# Side-chain requirements of a minibinder against ribosome-binding factor A

A site assembled from helices, strands and loops confronts a binder with several kinds of chemistry at once. Nonpolar surface must be covered closely, while polar and charged groups need either a partner or continued access to water. This problem was examined for ribosome-binding factor A from Arthrobacter, using variants of an 89-residue helical minibinder. Nothing was measured in the laboratory: all structures and outcomes were computed predictions.

Target sequence: MADSARAAKLAQRIKVVVAEALRRTVKDPRVDGITVTDARVTNDLQHATVYYTVFGDETAQSEAKIGLERAKGVLRAEVGKNITVRLTPTLEFVADVIPENASNLEALLRVAKERDAKLAELSAGAEFAGEADPYKKDEEDAE

Starting binder sequence: SLEEIERLFRELIAVGPGSPAEVRRAERLLERLHRLLNRYRFFPAAAYIAKLYRAVSAQPDGGDESFQRGYREVAEAILRVFQAERAQQ

In the starting model, binder helix 2 lay against target G33, T35 and F55. Helix 3 reached across the target's strands and helices, and helix 4 followed the target from A102 to S123. Each design introduced one or more substitutions into the running best, initially the starting binder, and was compared with it.

## 1. A50G

With A50G in place, the binder was predicted to underperform the running best. In binder helix 3, A50 had rested against target F55, whereas the glycine variant could not be placed reliably on the target. Glycine removes a methyl group and makes a helix more flexible, and either effect could have been responsible. Alanine was retained.

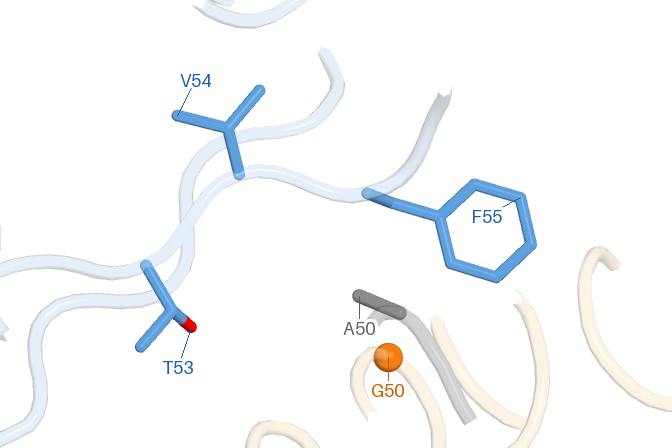
Binder substitution A50G beside target T53, V54 and F55, with the old side chain in gray, the new in orange and target residues in blue. Throughout, dashed lines are the polar contacts of just the one model drawn; the description keeps to bonds found in a majority of the models.

## 2. N38L

Once the binder acquired N38L, the complex was expected to be less stable. N38, in binder helix 2, had formed a hydrogen bond with target T35, and no dependable binding geometry emerged with leucine. Although similar in size, leucine lacks the amide, which suggested that this position needed a polar group. The substitution was dropped.

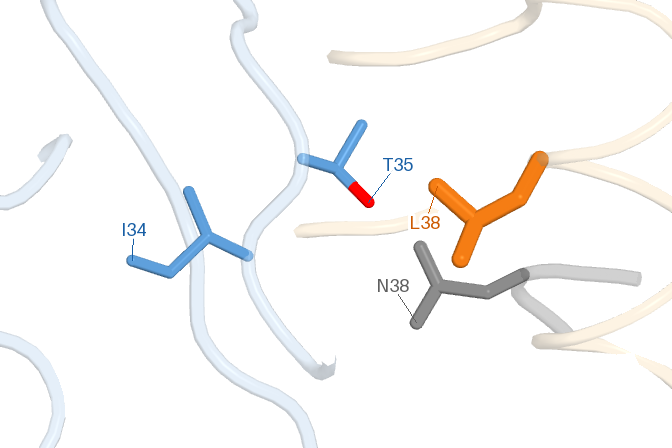
Binder substitution N38L beside target I34 and T35.

## 3. E31M

The computed effect of E31M was to reduce target engagement. E31 of binder helix 2 had lain against target F55, but the position of the methionine variant was uncertain. Methionine ordinarily suits an aromatic neighbour, so this contact did not explain the result. Glutamate was kept.

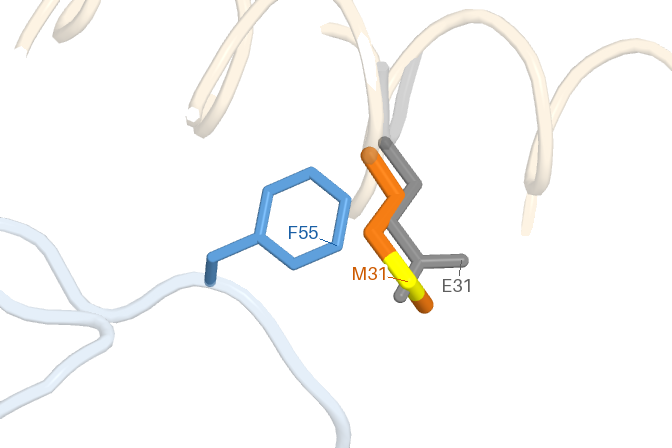
Binder substitution E31M beside target F55.

## 4. Y53I

The Y53I variant was evaluated and predicted to be detrimental. From binder helix 3, Y53 had covered target F55 and G56, and its replacement left the complex poorly defined. Isoleucine is shorter and branches near the backbone, so it probably could not reproduce the broad contact of a ring with this loop. The running best was unchanged.

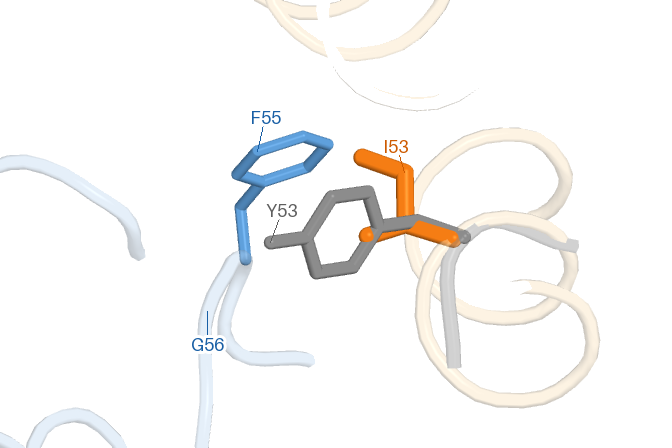
Binder substitution Y53I, laid onto the earlier design's pose, beside target F55 and G56.

## 5. L30G and E85K

Modelling suggested that L30G and E85K together hindered recognition of the target. Binder L30, in helix 2, had touched target F55, while binder E85, in helix 4, had formed a salt bridge with target R115 and contacted target L119. The variant yielded no trustworthy arrangement. Glycine may have removed useful packing, and lysine may have repelled the arginine, but their contributions could not be separated. Neither was kept.

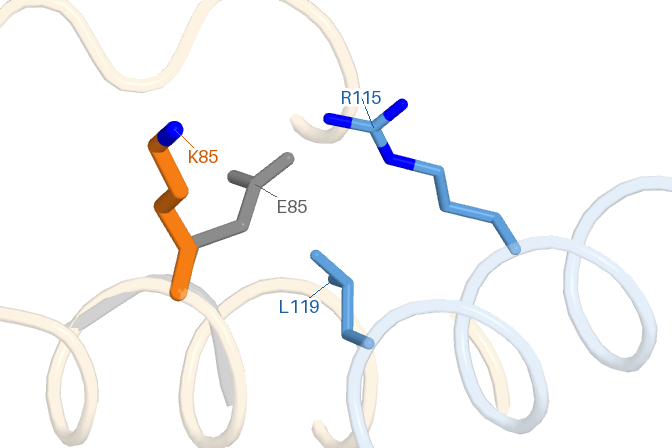
Binder substitution E85K, laid onto the earlier design's pose, beside target R115 and L119.

## 6. A46Q

With A46Q in place, the modelled binder fell short of the running best. A46, in binder helix 3, had only grazed target T35, yet the glycine-to-leucine range of ordinary packing arguments offered little guidance, since the variant could not be positioned with confidence. A lack of room for the longer glutamine was one possibility. Alanine remained.

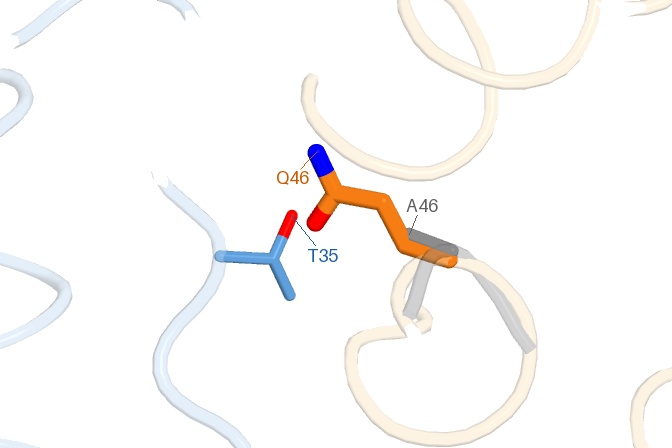
Binder substitution A46Q, laid onto the earlier design's pose, beside target T35.

## 7. Y48L

On acquiring Y48L, the binder was predicted to form a more stable complex. Y48 of binder helix 3 had contacted target V111, A112 and R115, of which leucine kept only A112. Elsewhere, binder loop residue R41 settled against target E20 and was no longer close to the like charge of target R23.

A smaller aliphatic side chain may have let the binder sit more comfortably against the target helix, even though it touched less of it. This design became the running best.

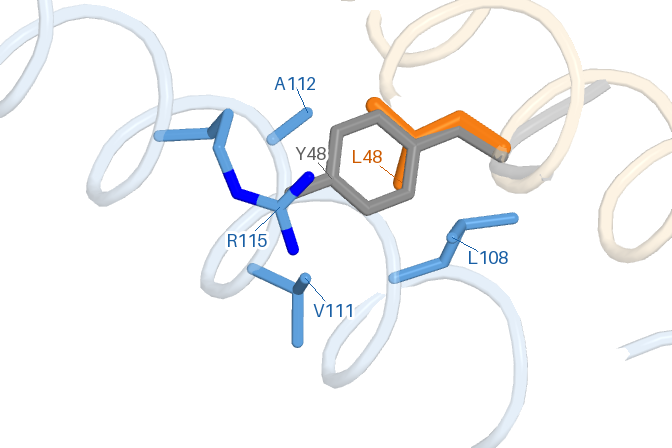
Binder substitution Y48L beside target L108, V111, A112 and R115.

## 8. Y53F

Y53F left predicted target engagement comparable to that of the running best. Phenylalanine in binder helix 3 covered target F55 and G56 as tyrosine had, although neighbouring binder R54 lost contact with target I98. Taken with the isoleucine result, this implied that the aromatic ring mattered and its hydroxyl was dispensable. In the absence of a gain, tyrosine was retained.

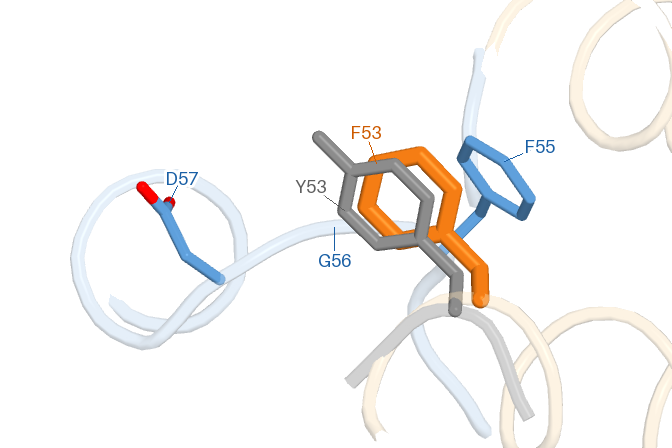
Binder substitution Y53F beside target F55, G56 and D57.

## 9. Q88V

Assessed computationally, Q88V was inconsequential. Q88, at the end of binder helix 4, had hydrogen-bonded to target S123 and the backbone of target L119, whereas valine only brushed those residues. The bonds apparently contributed little, perhaps because water competes well for polar groups at the edge of an interface. The substitution was not adopted.

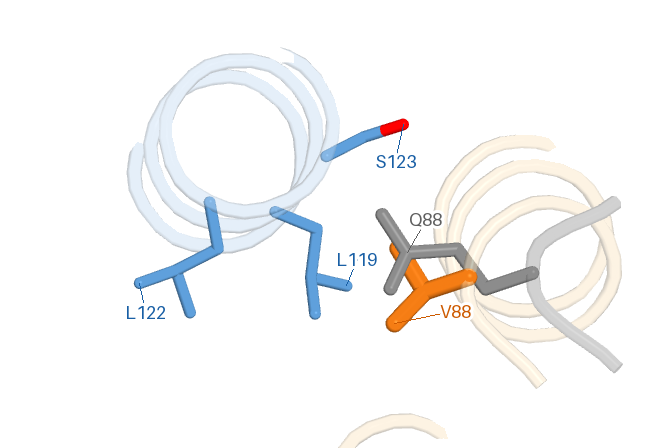
Binder substitution Q88V beside target L119, L122 and S123.

## 10. H34L and R41K

The model indicated that H34L with R41K impaired recognition of the target. H34 of binder helix 2 had lain against target G33 and F55 and hydrogen-bonded to target T35. Binder R41, in the loop, had packed against target E20 and formed a salt bridge with it. No reliable complex was obtained for the variant. Because lysine preserves the charge while leucine loses both ring and hydrogen bonding, H34L was the likelier cause, although it was not isolated. Both were discarded.

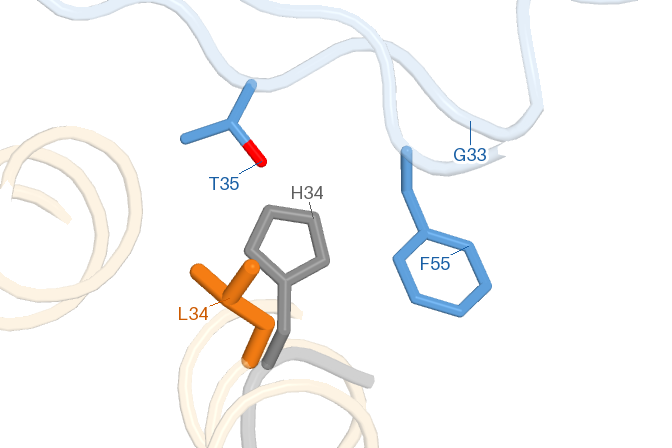
Binder substitution H34L beside target G33, T35 and F55.

## 11. L48V and K51H

With L48V and K51H in place, the binder was expected to bind less well than the running best. Both lay in binder helix 3. Valine kept the contact with target A112 and added target R115, while histidine touched target I98 and L108 as lysine had. Binder P44 exchanged packing against target R115 for a backbone hydrogen bond, and binder R41 and R54 lost their packing against target E20 and I98, respectively.

Valine's low helix propensity or the loss of lysine's charge near target D96 might have been responsible, but the contacts did not decide between them. Neither substitution was carried forward.

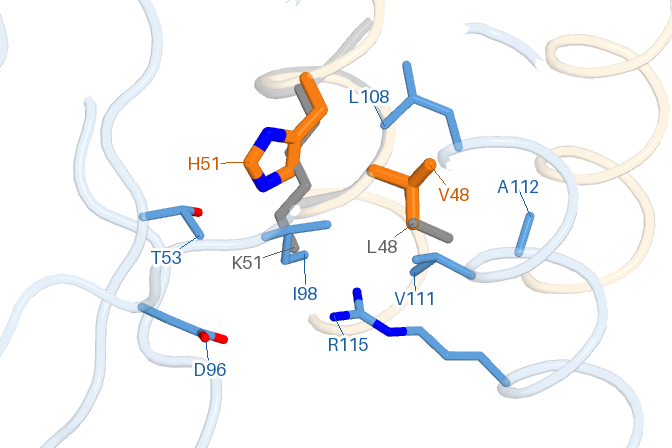
Binder substitutions L48V and K51H beside target T53, D96, I98, L108, V111, A112 and R115.

## 12. F43D

When the binder acquired F43D, the predicted complex became far more stable. F43, at the start of binder helix 3, had contacted target A19 and T35. Aspartate stayed against T35 and formed a salt bridge with target R23. Binder L52 also gained contact with target L108, while packing was lost between binder R41 and target E20 and between binder V81 and target A112.

The large gain most plausibly came from giving the target arginine a complementary charge. Aspartate is also well suited to the first turn of a helix. This design, which retained Y48L, became the running best.

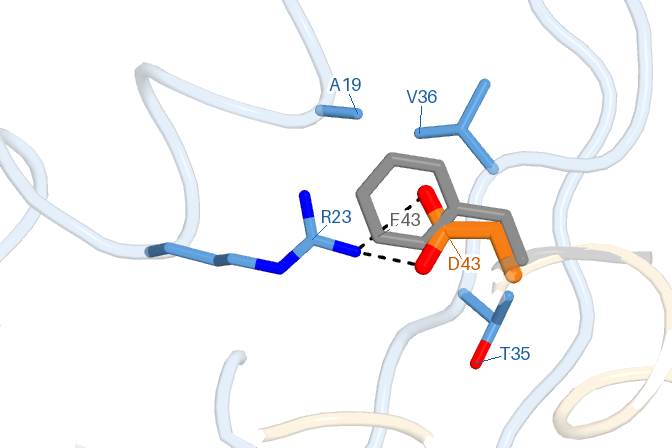
Binder substitution F43D beside target A19, R23, T35 and V36.

## 13. R54N

The computed effect of R54N was a large reduction in target engagement. In the running best, R54 of binder helix 3 formed salt bridges with target E58 and E100 and lay against target Q61. Asparagine made only glancing contact with target V54 and G56. Binder Y53 also lost target G56, although binder N38 gained a backbone hydrogen bond with target R23. The short, neutral amide presumably lacked both the reach and the charge to engage the glutamates. Arginine was kept.

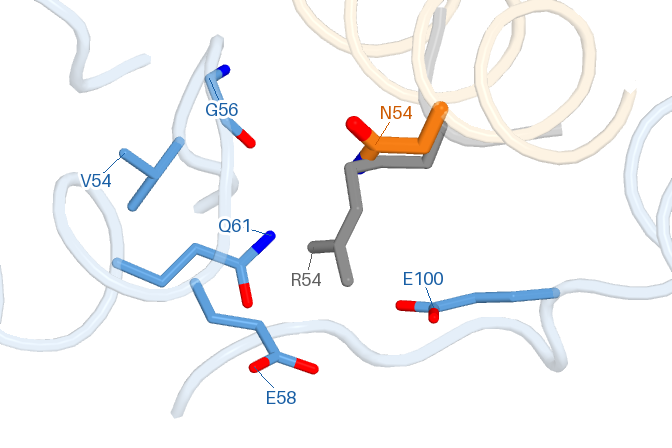
Binder substitution R54N beside target V54, G56, E58, Q61 and E100.

## 14. R41E and Q88L

The combination of R41E and Q88L was predicted to be beneficial. In the binder loop, R41 had formed a salt bridge with target E20 but pressed against the like-charged target R23. Glutamate remained against R23 and paired with target R24. In binder helix 4, leucine replaced a hydrogen bond to the backbone of target L119 with packing against target L119, L122 and S123. Binder R54 meanwhile lost its salt bridge to target E100.

Better charge matching, added nonpolar contact or both could have explained the gain, so neither substitution could be credited alone. Both entered the running best.

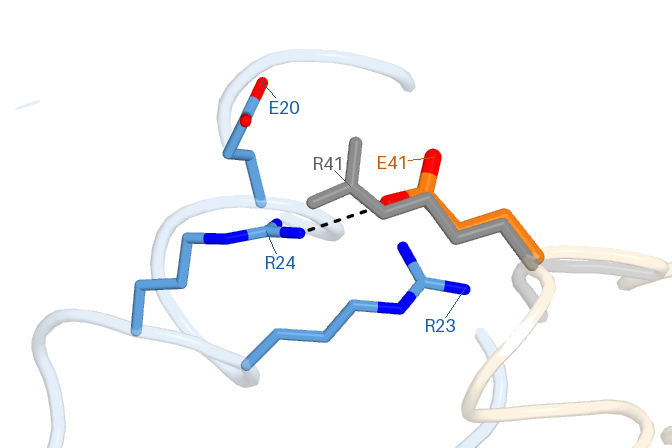
Binder substitution R41E beside target E20, R23 and R24.

## 15. R54L

Modelling suggested that R54L hindered recognition of the target. Arginine in binder helix 3 had still paired with target E58 and contacted target Q61, whereas leucine scarcely reached target G56 and Q61. Since leucine favours helices, the shortfall it shared with asparagine pointed to a need for length and positive charge. The substitution was rejected.

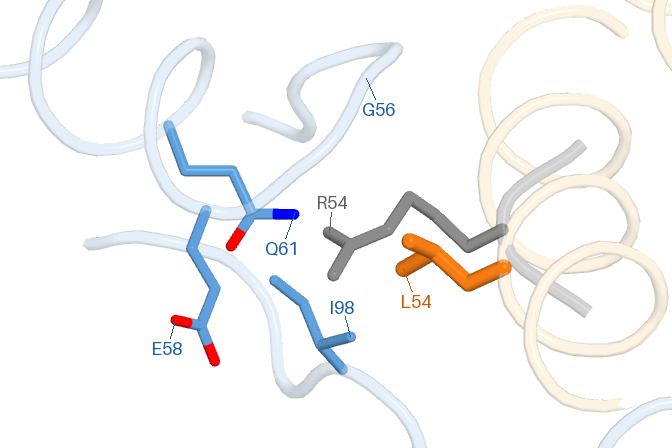
Binder substitution R54L beside target G56, E58, Q61 and I98.

## 16. L48Y and E73H

With L48Y and E73H in place, the binder was predicted to fall far below the running best. Binder L48, in helix 3, had contacted target V111 and A112, and binder E73, in helix 4, had rested against target L109. The variant's placement could not be resolved. The loss agreed with the earlier preference for leucine over tyrosine, but E73H was never examined alone and may have contributed. Neither was retained.

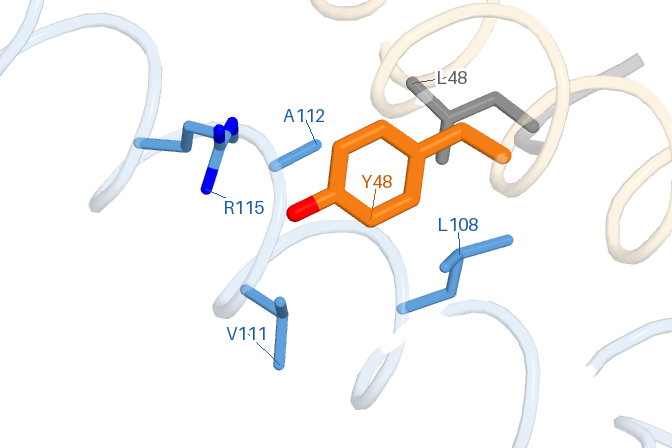
Binder substitution L48Y beside target L108, V111, A112 and R115.

## Requirements of the site

Design 14 was the best overall. It carried R41E, F43D, Y48L and Q88L, ranked far above the starting binder and had a confidently predicted interface.

Final binder sequence: SLEEIERLFRELIAVGPGSPAEVRRAERLLERLHRLLNRYEFDPAAALIAKLYRAVSAQPDGGDESFQRGYREVAEAILRVFQAERALQ

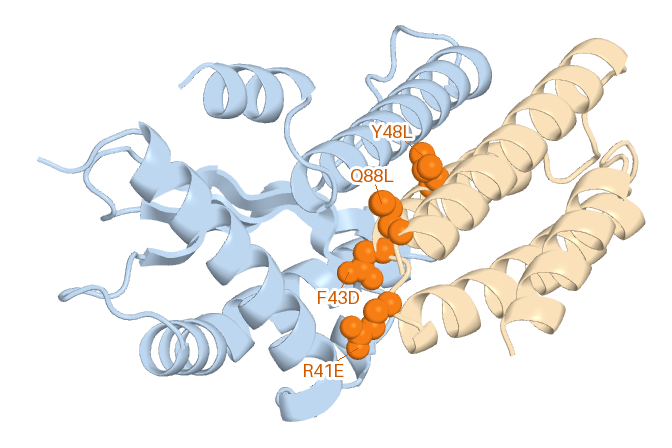
The whole final complex, with the target in pale blue, the binder in pale orange and side chains that differ from the start as orange spheres.

The predictions favoured close packing around target F55, supplied by binder L30, E31, H34, A50 and an aromatic ring at position 53, where tyrosine and phenylalanine served comparably. Beside target T35, they favoured the hydrogen-bonding binder N38 and the small A46.

Charge preferences were local. Aspartate at binder position 43 suited target R23, and glutamate at 41 complemented target R24, although its benefit was seen only together with Q88L. Target E58 called for a long, positive side chain at binder position 54, and target D96 paired with binder K51. Along the target helix from L105 to S123, the favoured surface was largely nonpolar, comprising binder L48, L52, F67, V74, V81, A84 and L88, and the hydrogen bonds at position 88 appeared dispensable.

On the evidence of single substitutions, the predictions favoured a binder that avoided methionine at 31, leucine at 38, phenylalanine at 43, glutamine at 46, tyrosine at 48, glycine at 50, isoleucine at 53 and shorter, neutral side chains at 54.